A binder for this site on a GST C-terminal domain-containing protein from Aspergillaceae has to cover a chemically mixed surface. Acidic, basic and hydrophobic side chains lie close together on helices, strands and loops, and any polar group that is buried gives up water and needs a partner in return. All structures and binding effects described here are model predictions, and experiments might show something different.

The target sequence is: MNVFDEEKRGFTALYTPSRSEDGITVAILLELLRQPHSVHIVDKVEAINDVEARNTATLLPAIVDTADSGVKKIIDGNLITEYLLGRYDKDLKLSCPEGSNQAREVDDWLSFLNGSAHHFQPPSGDNLSGEETTPSVREVLRIYLHLEQQLQKMLTQYLVGSRLTLADLVAFPFAATADSYGLDLERFPQVTALYNRLMSEHFVRRALAAVKIA

The starting binder, a nanobody, is: QVQLQESGGGLVQAGGSLRLSCTVSGRDDNVLLTGWFRQAAGKGREFVAAMGSRSGRTYHTDSVKGRFTISKDSAKNTMYLQMNSLKPEDTAVYYCAHLTSDSRFYRAENYDNWGQGTQVTVSS

Predicted starting complex, target first:
């Protein structure tokens, strides 16, 4: 960790339900990027104890990101990863060069994972809150089967080549919360291997502890 | 300067298909989403669909879910809106736009940079 990088970084407060797949992804991302942060377990936006965030956020997870300048930004839902990578991943730890083959493979995985896992109803009338639904067991099973097929076919350590990408961080929470869906990881050797590989990382274990999973 | 240009509009019969393109000149690493909006005559701009710049997550308004598909080709800096099973009520000028902050991506006023639009007309 570079001392000058630490001194230039602000602080990020994460508000998330404990078993939110998106919340787990954000927690891991904050650890990996070495962003100073806190994790606050809340079940709904109304339970956020920061007044500005409670009045601004419409979805969980949500972050309050206070820059070194003191300027605060409140980002929620699936935009958080877009924000964090754009602002804090300048060394390309998780980002791939735009237009590269690796970037295309990451985009393909994210499109599959997003299309399988999320149904979002837009706000209506005076109710500005959107709703994000938890995926069904059938949707999670479809994710597992696809992961199993592709990992077995590619024989790679990670979903895209030999390095960690955002695709792994978005996929991993579905394995980490398998018991919420009544799924047995032992029936999926490649998904289990991916789970164990990410669990071997201290930053992953710290993130899971912070969101109250391990 | 980043500029957005829509293309692919035209006249089509009800039940037909069109593919719109949103080509981006330049780069802005602060873009969170690229969205599609539409504006029917005499109405405001209505959210249609959006895609995350890095995550690839997609969003669709209920009236187009299952009929419209958003995708991208990062090598060409182009986002696509595939429109199938078109209905006369889909008739509008279609715009693409960038979102760089605020998470309320259904609101047109939160988008910072807009294309000039492309007309889609669906005849009965």
């Amino acid at each position: 960790m570079n001392v000058f990088d630490e001194e230039k970084r602000g602080f990020t407060a994460l508000y998330t339900p404990s078993r939110s797949e998106d919340g787990i992804t954000v927690a891991i991302l904050l650890e990996l990027l070495r962003q100073p942060h806190s994790v606050h377990i809340v079940d709904k936006v109304e339970a956020i104890n920061d007044v500005e965030a409670r009045n601004t956020a419409t979805l969980l997870p949500a972050i309050v990101d206070t820059a070194d300048s003191g300027v605060k930004k409140i980002i929620d839902g699936n935009l958080i990863t877009e924000y964090l990578l754009g602002r804090y991943d300048k060394d390309l730890k998780l980002s791939c060069p735009e237009g590269s083959n690796q970037a295309r493979e990451v985009d393909d995985w994210l499109s599959f994972l997003n299309g399988s896992a999320h149904h979002f109803q837009p706000p209506s009338g005076d109710n500005l809150s959107g709703e994000e639904t938890t995926p069904s067991v059938r949707e999670v099973l479809r994710i597992y089967l696809h992961l199993e097929q592709q990992l077995q076919k590619m024989l790679t350590q990670y979903l895209v080549g030999s390095r960690l990408t955002l695709a792994d961080l978005v996929a991993f929470p579905f394995a980490a919360t398998a018991d919420s869906y009544g799924l047995d990881l032992e029936r999926f050797p490649q998904v289990t291997a991916l789970y164990n590989r990410l669990m071997s990382e201290h930053f992953v274990r710290r993130a899971l502890a912070a969101v109250k999973i391990a | 300067q980043v500029q957005l240009q829509e293309s692919g509009g035209g006249l089509v019969q009800a039940g037909g298909s069109l593919r719109l393109s949103c080509t981006v000149s330049g780069r802005d690493d602060n873009v969170l989403l690229t969205g599609w909006f539409r504006q029917a005559a005499g109405k405001g701009r209505e959210f249609v669909a959006a895609m995350g710049s890095r995550s690839g997550r997609t969003y669709h308004t209920d009236s187009v879910k299952g009929r419209f598909t958003i995708s991208k080709d990062s090598a060409k800096n182009t986002m696509y809106l595939q429109m199938n099973s078109l209905k006369p009520e889909d008739t509008a000028v279609y715009y693409c736009a960038h979102l760089t902050s605020d998470s309320r991506f259904y609101r047109a006023e939160n988008y910072d940079n807009w294309g000039q639009g492309t007309q889609v007309t669906v005849s009965s």

Residues are numbered sequentially along each chain, without an antibody numbering scheme. In the starting complex, the binder's CDR1 lies against target L79, E82 and Y83, CDR2 hydrogen bonds to target E82, N78 and N114, and CDR3 reaches target D76, F120 and P123. All mutations are in the binder, and each variant is built on and compared with the current lead, initially this design.

The S55N/T58I/S103Q variant shows much poorer predicted binding. In the starting design, S55 in CDR2 hydrogen bonds to target E82 and N114, T58 only grazes N114, and S103 in CDR3 hydrogen bonds to target D76. Longer amides may fit the serine sites badly, but the variant has no reliable modelled pose in which to check this.

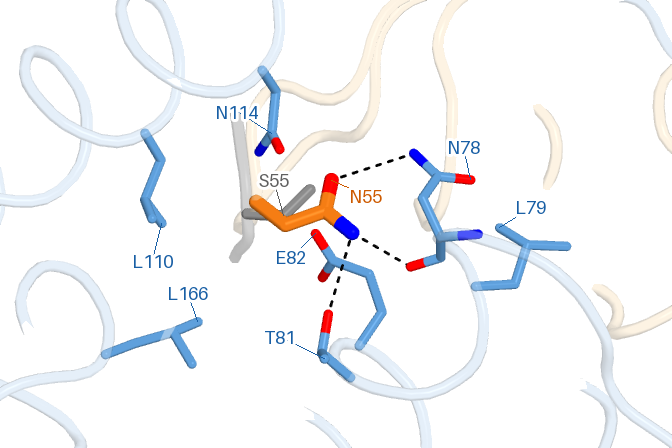
S55N near target N78, E82 and N114, with the old side chain in gray, the new one in orange and target residues in blue. Only one of the repeated predictions is pictured each time, with dashes for its possible hydrogen bonds; only those that persist from model to model count as bonds in the text.

If L33I/R57K/Y106R is introduced, binding is expected to weaken greatly. Before mutation, L33 rests on target L79, Y106 lies against target F120 and P123, and R57 pairs with target D22 while hydrogen bonding to N114. Lysine keeps the charge but lacks arginine's flat, multi-donor head, and arginine at 106 brings charge to a nonpolar patch. No dependable pose emerges to distinguish these possible costs.

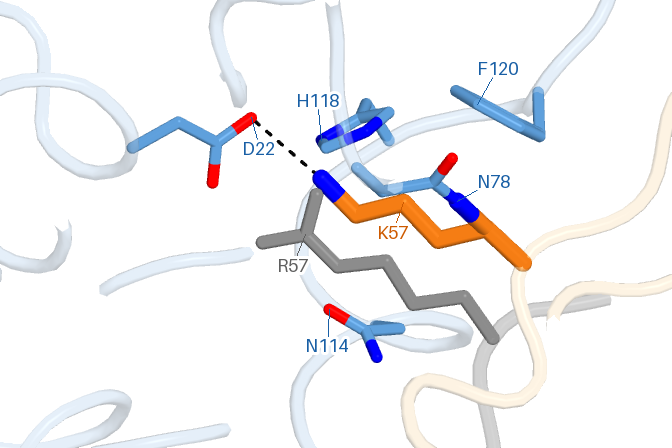
R57K with target D22, N78, N114 and H118.

The S101D variant is predicted to bind better and becomes the current lead. S101 in CDR3 has no lasting contact, whereas the aspartate lies against target K72 and forms a salt bridge with it. Binder R54 also gains a salt bridge to target E82, although S103 loses its hydrogen bond to D76. Giving the target lysine a counter-charge is the likeliest source of the gain.

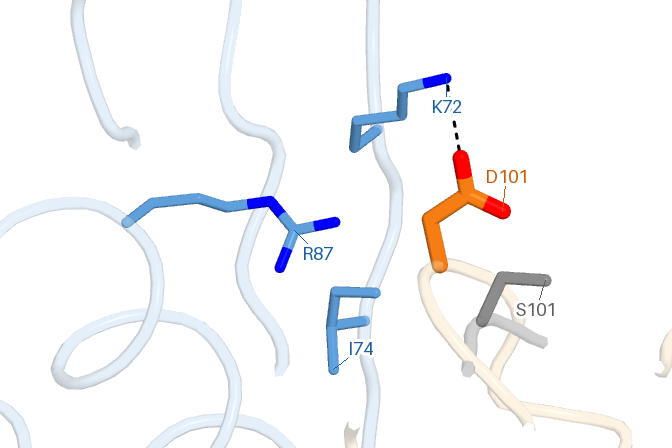
S101D with target K72, I74 and R87.

For L32R/S55G/D101W, the computed verdict is strongly destabilizing for binding. The mutations put a charge where L32 packs against target E82 and Y83, remove the S55 hydroxyl beside E82, and give up the salt bridge to target K72. Any of these could matter, and the model cannot place the variant with confidence.

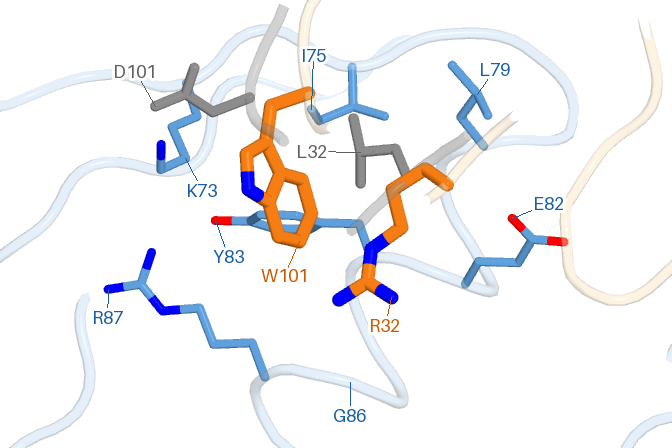
L32R and D101W with target K73, E82, Y83 and R87.

The D29T/R57H/D102Y variant shows far weaker predicted binding. In the current lead, D29 in CDR1 touches target G86, D102 hardly reaches I74, and R57 runs along N78, N114 and H118 while pairing with D76. Shorter and mostly uncharged, histidine is probably a poor substitute, but without a trustworthy pose its effect cannot be separated from the others.

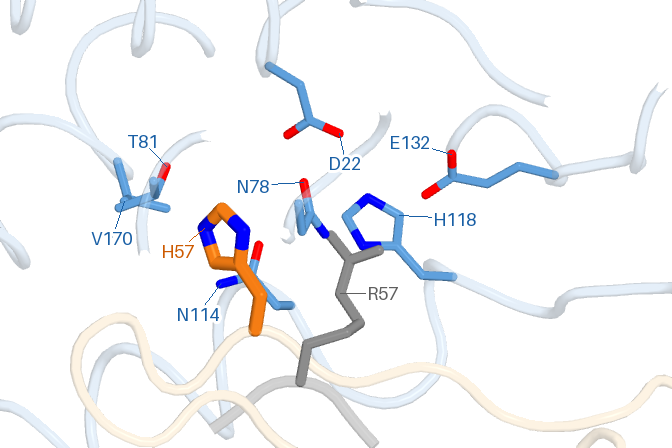
R57H with target N78, N114, H118 and E132.

With R107P in CDR3, binding is expected to fall sharply. The arginine's salt bridge to target D126 disappears, and proline finds no stable contact. The binder also shifts, breaking the salt bridges from R54 to target E82 and from R57 to target D76. Proline's restricted backbone may reshape the loop, so the loss need not reflect charge alone.

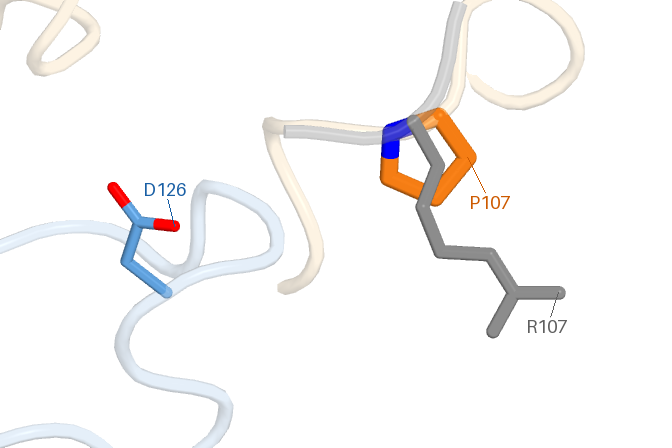
R107P with target D126.

The L32F/G52N/F105P variant is predicted to bind much worse and is dropped. It enlarges the leucine lying on target E82 and Y83, adds a side chain where G52 skims E82, and removes the ring that meets target F120. Crowding and lost aromatic packing are both plausible, though the pose is too uncertain to show either.

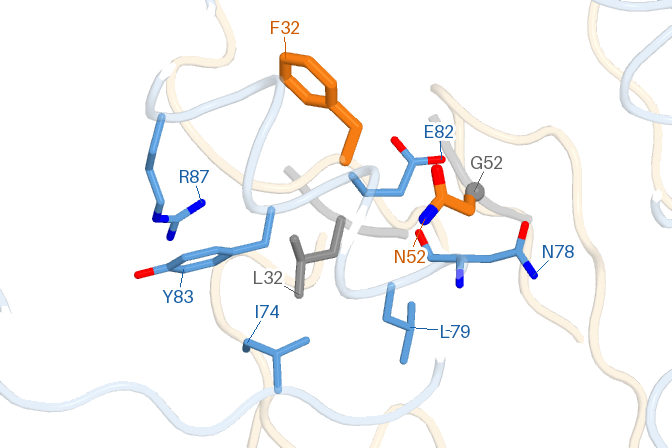
L32F and G52N with target L79, E82 and Y83, the variant laid onto the earlier design's pose.

The modelled effect of R54K/S103M/Y106D is severely destabilizing. In the current lead, R54 packs against target L85 and pairs with E82, S103 hydrogen bonds to the backbone of target I75, and Y106 lies on P122, P123 and L128. Methionine has no hydroxyl, and aspartate seems ill suited to that nonpolar patch. No credible pose results, and the cause remains unassigned.

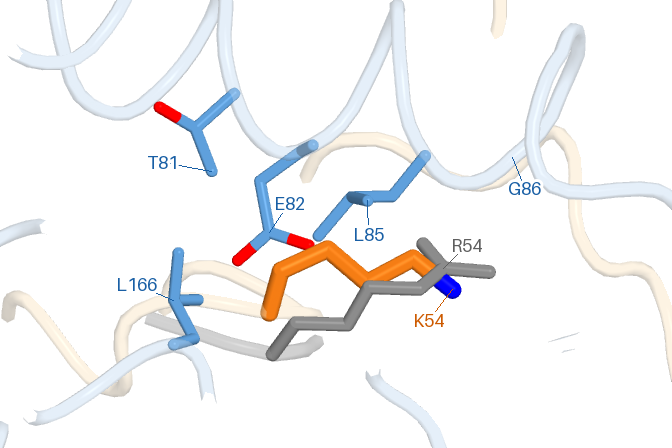
R54K with target E82, L85 and G86, the variant laid onto the earlier design's pose.

The T100W variant shows poorer predicted binding. T100 in CDR3 makes a backbone hydrogen bond to target R87, whereas the tryptophan holds no contact. The binder moves, and R57 loses both its salt bridge to target D76 and its packing on H118. Since the original bond uses the backbone, the bulky ring probably acts indirectly, by displacing the loop.

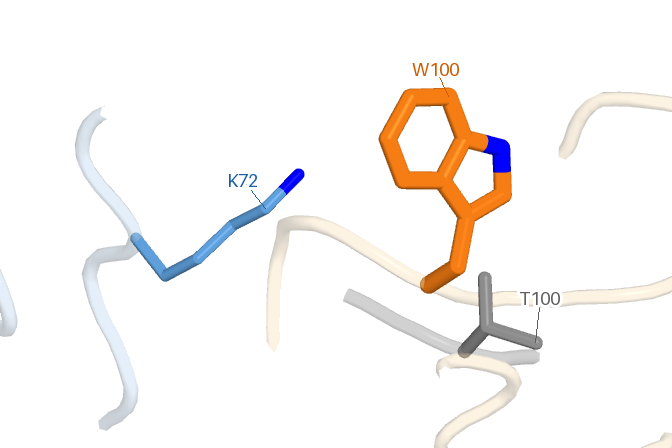
T100W with target K72.

If L32A/R57T/R107K is introduced, binding is predicted to weaken markedly. Alanine shortens the contact with target E82 and Y83, threonine lacks the reach and charge of R57, and lysine alters the partner of target D126. The model finds no convincing pose, so the individual contributions are unknown.

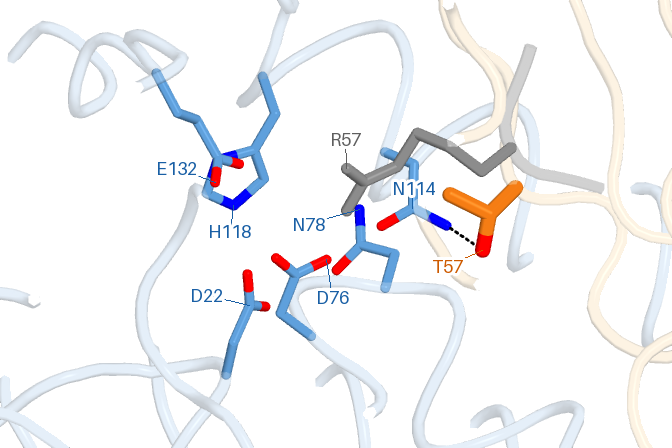
R57T with target D76, N78, N114 and H118.

The S53A/S55T/D102S variant is computed to bind better and is carried forward as the current lead. A53 keeps the backbone hydrogen bond to target E82, which needs no hydroxyl. T55 preserves the serine's hydrogen bonds to E82 and packs against target T81 and E82 in place of N78. S102, like the aspartate, scarcely touches target I74, while R57 exchanges target D76 for E132. Threonine's extra methyl group may improve the fit, but no variant isolates it from the other mutations.

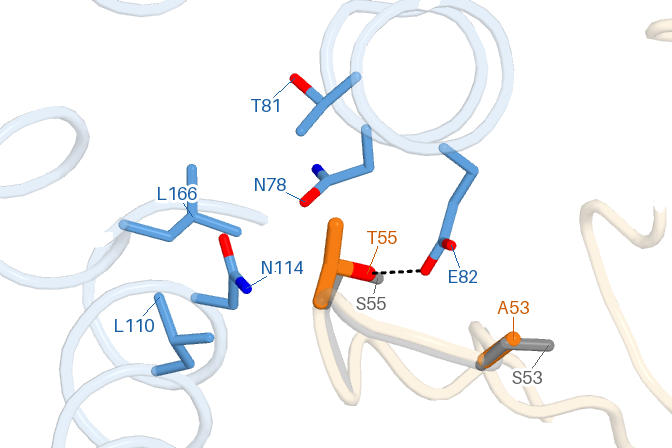
S55T and S53A with target N78, T81 and E82.

For S103P, the predicted verdict is destabilizing. Proline packs against target T56 and D76, but it has neither a hydroxyl nor a backbone NH, and the hydrogen bond to the backbone of target I75 is lost. So are the links from R57 to target E132 and from Y59 to D76. New contacts, including a hydrogen bond from R104 to the target T56 backbone, apparently do not compensate.

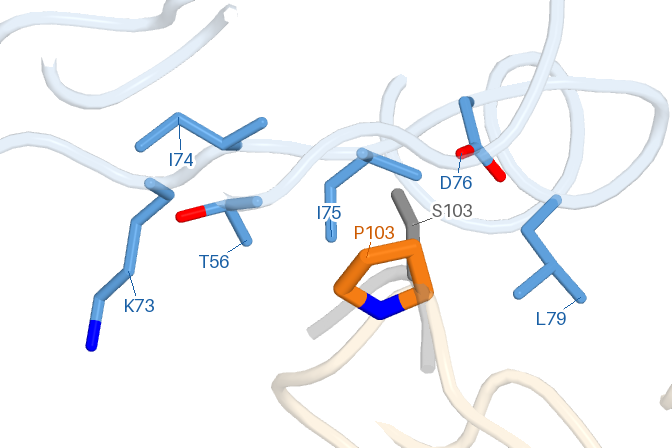
S103P with target T56, I75 and D76.

The T55Y/R104I/R107K variant shows much poorer predicted binding. Tyrosine reaches target L110 and L166 and retains the backbone bond to E82, but gives up threonine's side-chain bond and its packing on T81. I104 loses the arginine's contact with target N55. R107 only brushes target L128 in this lead, and lysine makes no lasting contact. The salt bridge from binder framework K72 to target D107 also breaks, suggesting that the combination disturbs the wider fit.

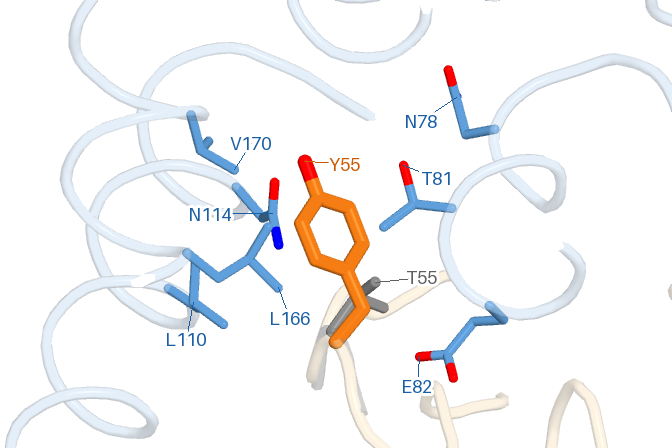
T55Y with target T81, E82, L110 and L166.

If D101K is introduced, binding is expected to weaken greatly. The salt bridge to target K72 is lost, and the new lysine finds no partner. Binder R54 also loses its salt bridge to target E82, and Y59 and S103 lose their hydrogen bonds to D76 and I75. Repulsion between the lysines is a reasonable inference, consistent with the earlier gain from aspartate over serine.

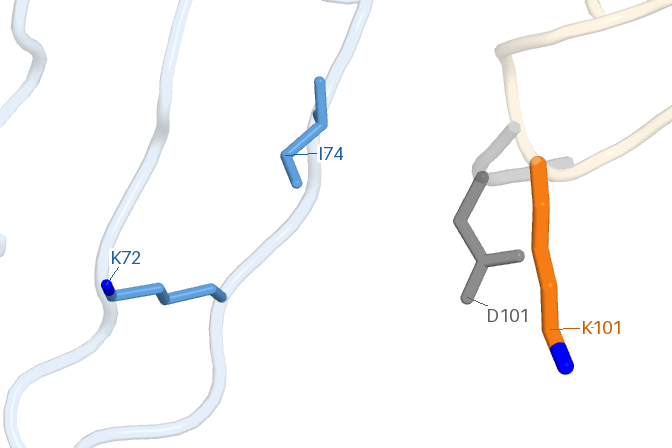
D101K with target K72 and I74.

The G56N variant is predicted to bind far worse and is set aside. G56 in CDR2 lies at the fringe of target E82, while asparagine packs against target D107 and hydrogen bonds to it. However, binder K72 loses its salt bridge to that aspartate, T55 leaves target T81, and D101 no longer packs on target K72. The amide may compete for D107, or the turn may need glycine's flexibility.

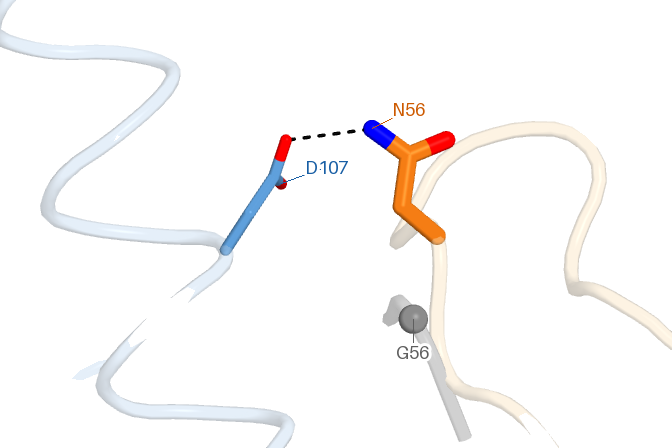
G56N with target D107.

The best design overall carries S53A/S55T/S101D/D102S. It has a confidently modelled interface and is predicted to bind far better than the starting nanobody.

Its sequence is: QVQLQESGGGLVQAGGSLRLSCTVSGRDDNVLLTGWFRQAAGKGREFVAAMGARTGRTYHTDSVKGRFTISKDSAKNTMYLQMNSLKPEDTAVYYCAHLTDSSRFYRAENYDNWGQGTQVTVSS

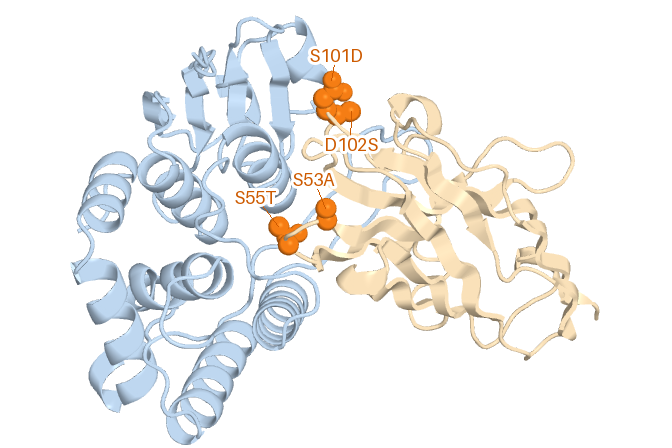
The final complex, with the target in pale blue, the binder in pale orange and side chains that differ from the start as orange spheres.

The predictions favor a binder whose CDR2 closes around target E82, with backbone hydrogen bonds from positions 53 to 55, arginine at 54 and a small hydroxyl side chain, such as threonine, at 55. The clearest single preference is for aspartate at binder 101, opposite target K72. Serine at 103 suits the target I75 backbone, and glycine at 56 goes with an intact salt bridge from binder K72 to target D107. The best model also keeps binder L32 and L33 on target Y83 and L79, F105 and Y106 on F120 and P123, and R57 along N78, N114 and H118, although these are changed only in combination. The predictions disfavor positive charge at 101, a bulky ring at 100, asparagine at 56 and proline at 103 or 107, and they suggest that a new contact is seldom worth disturbing established polar pairs.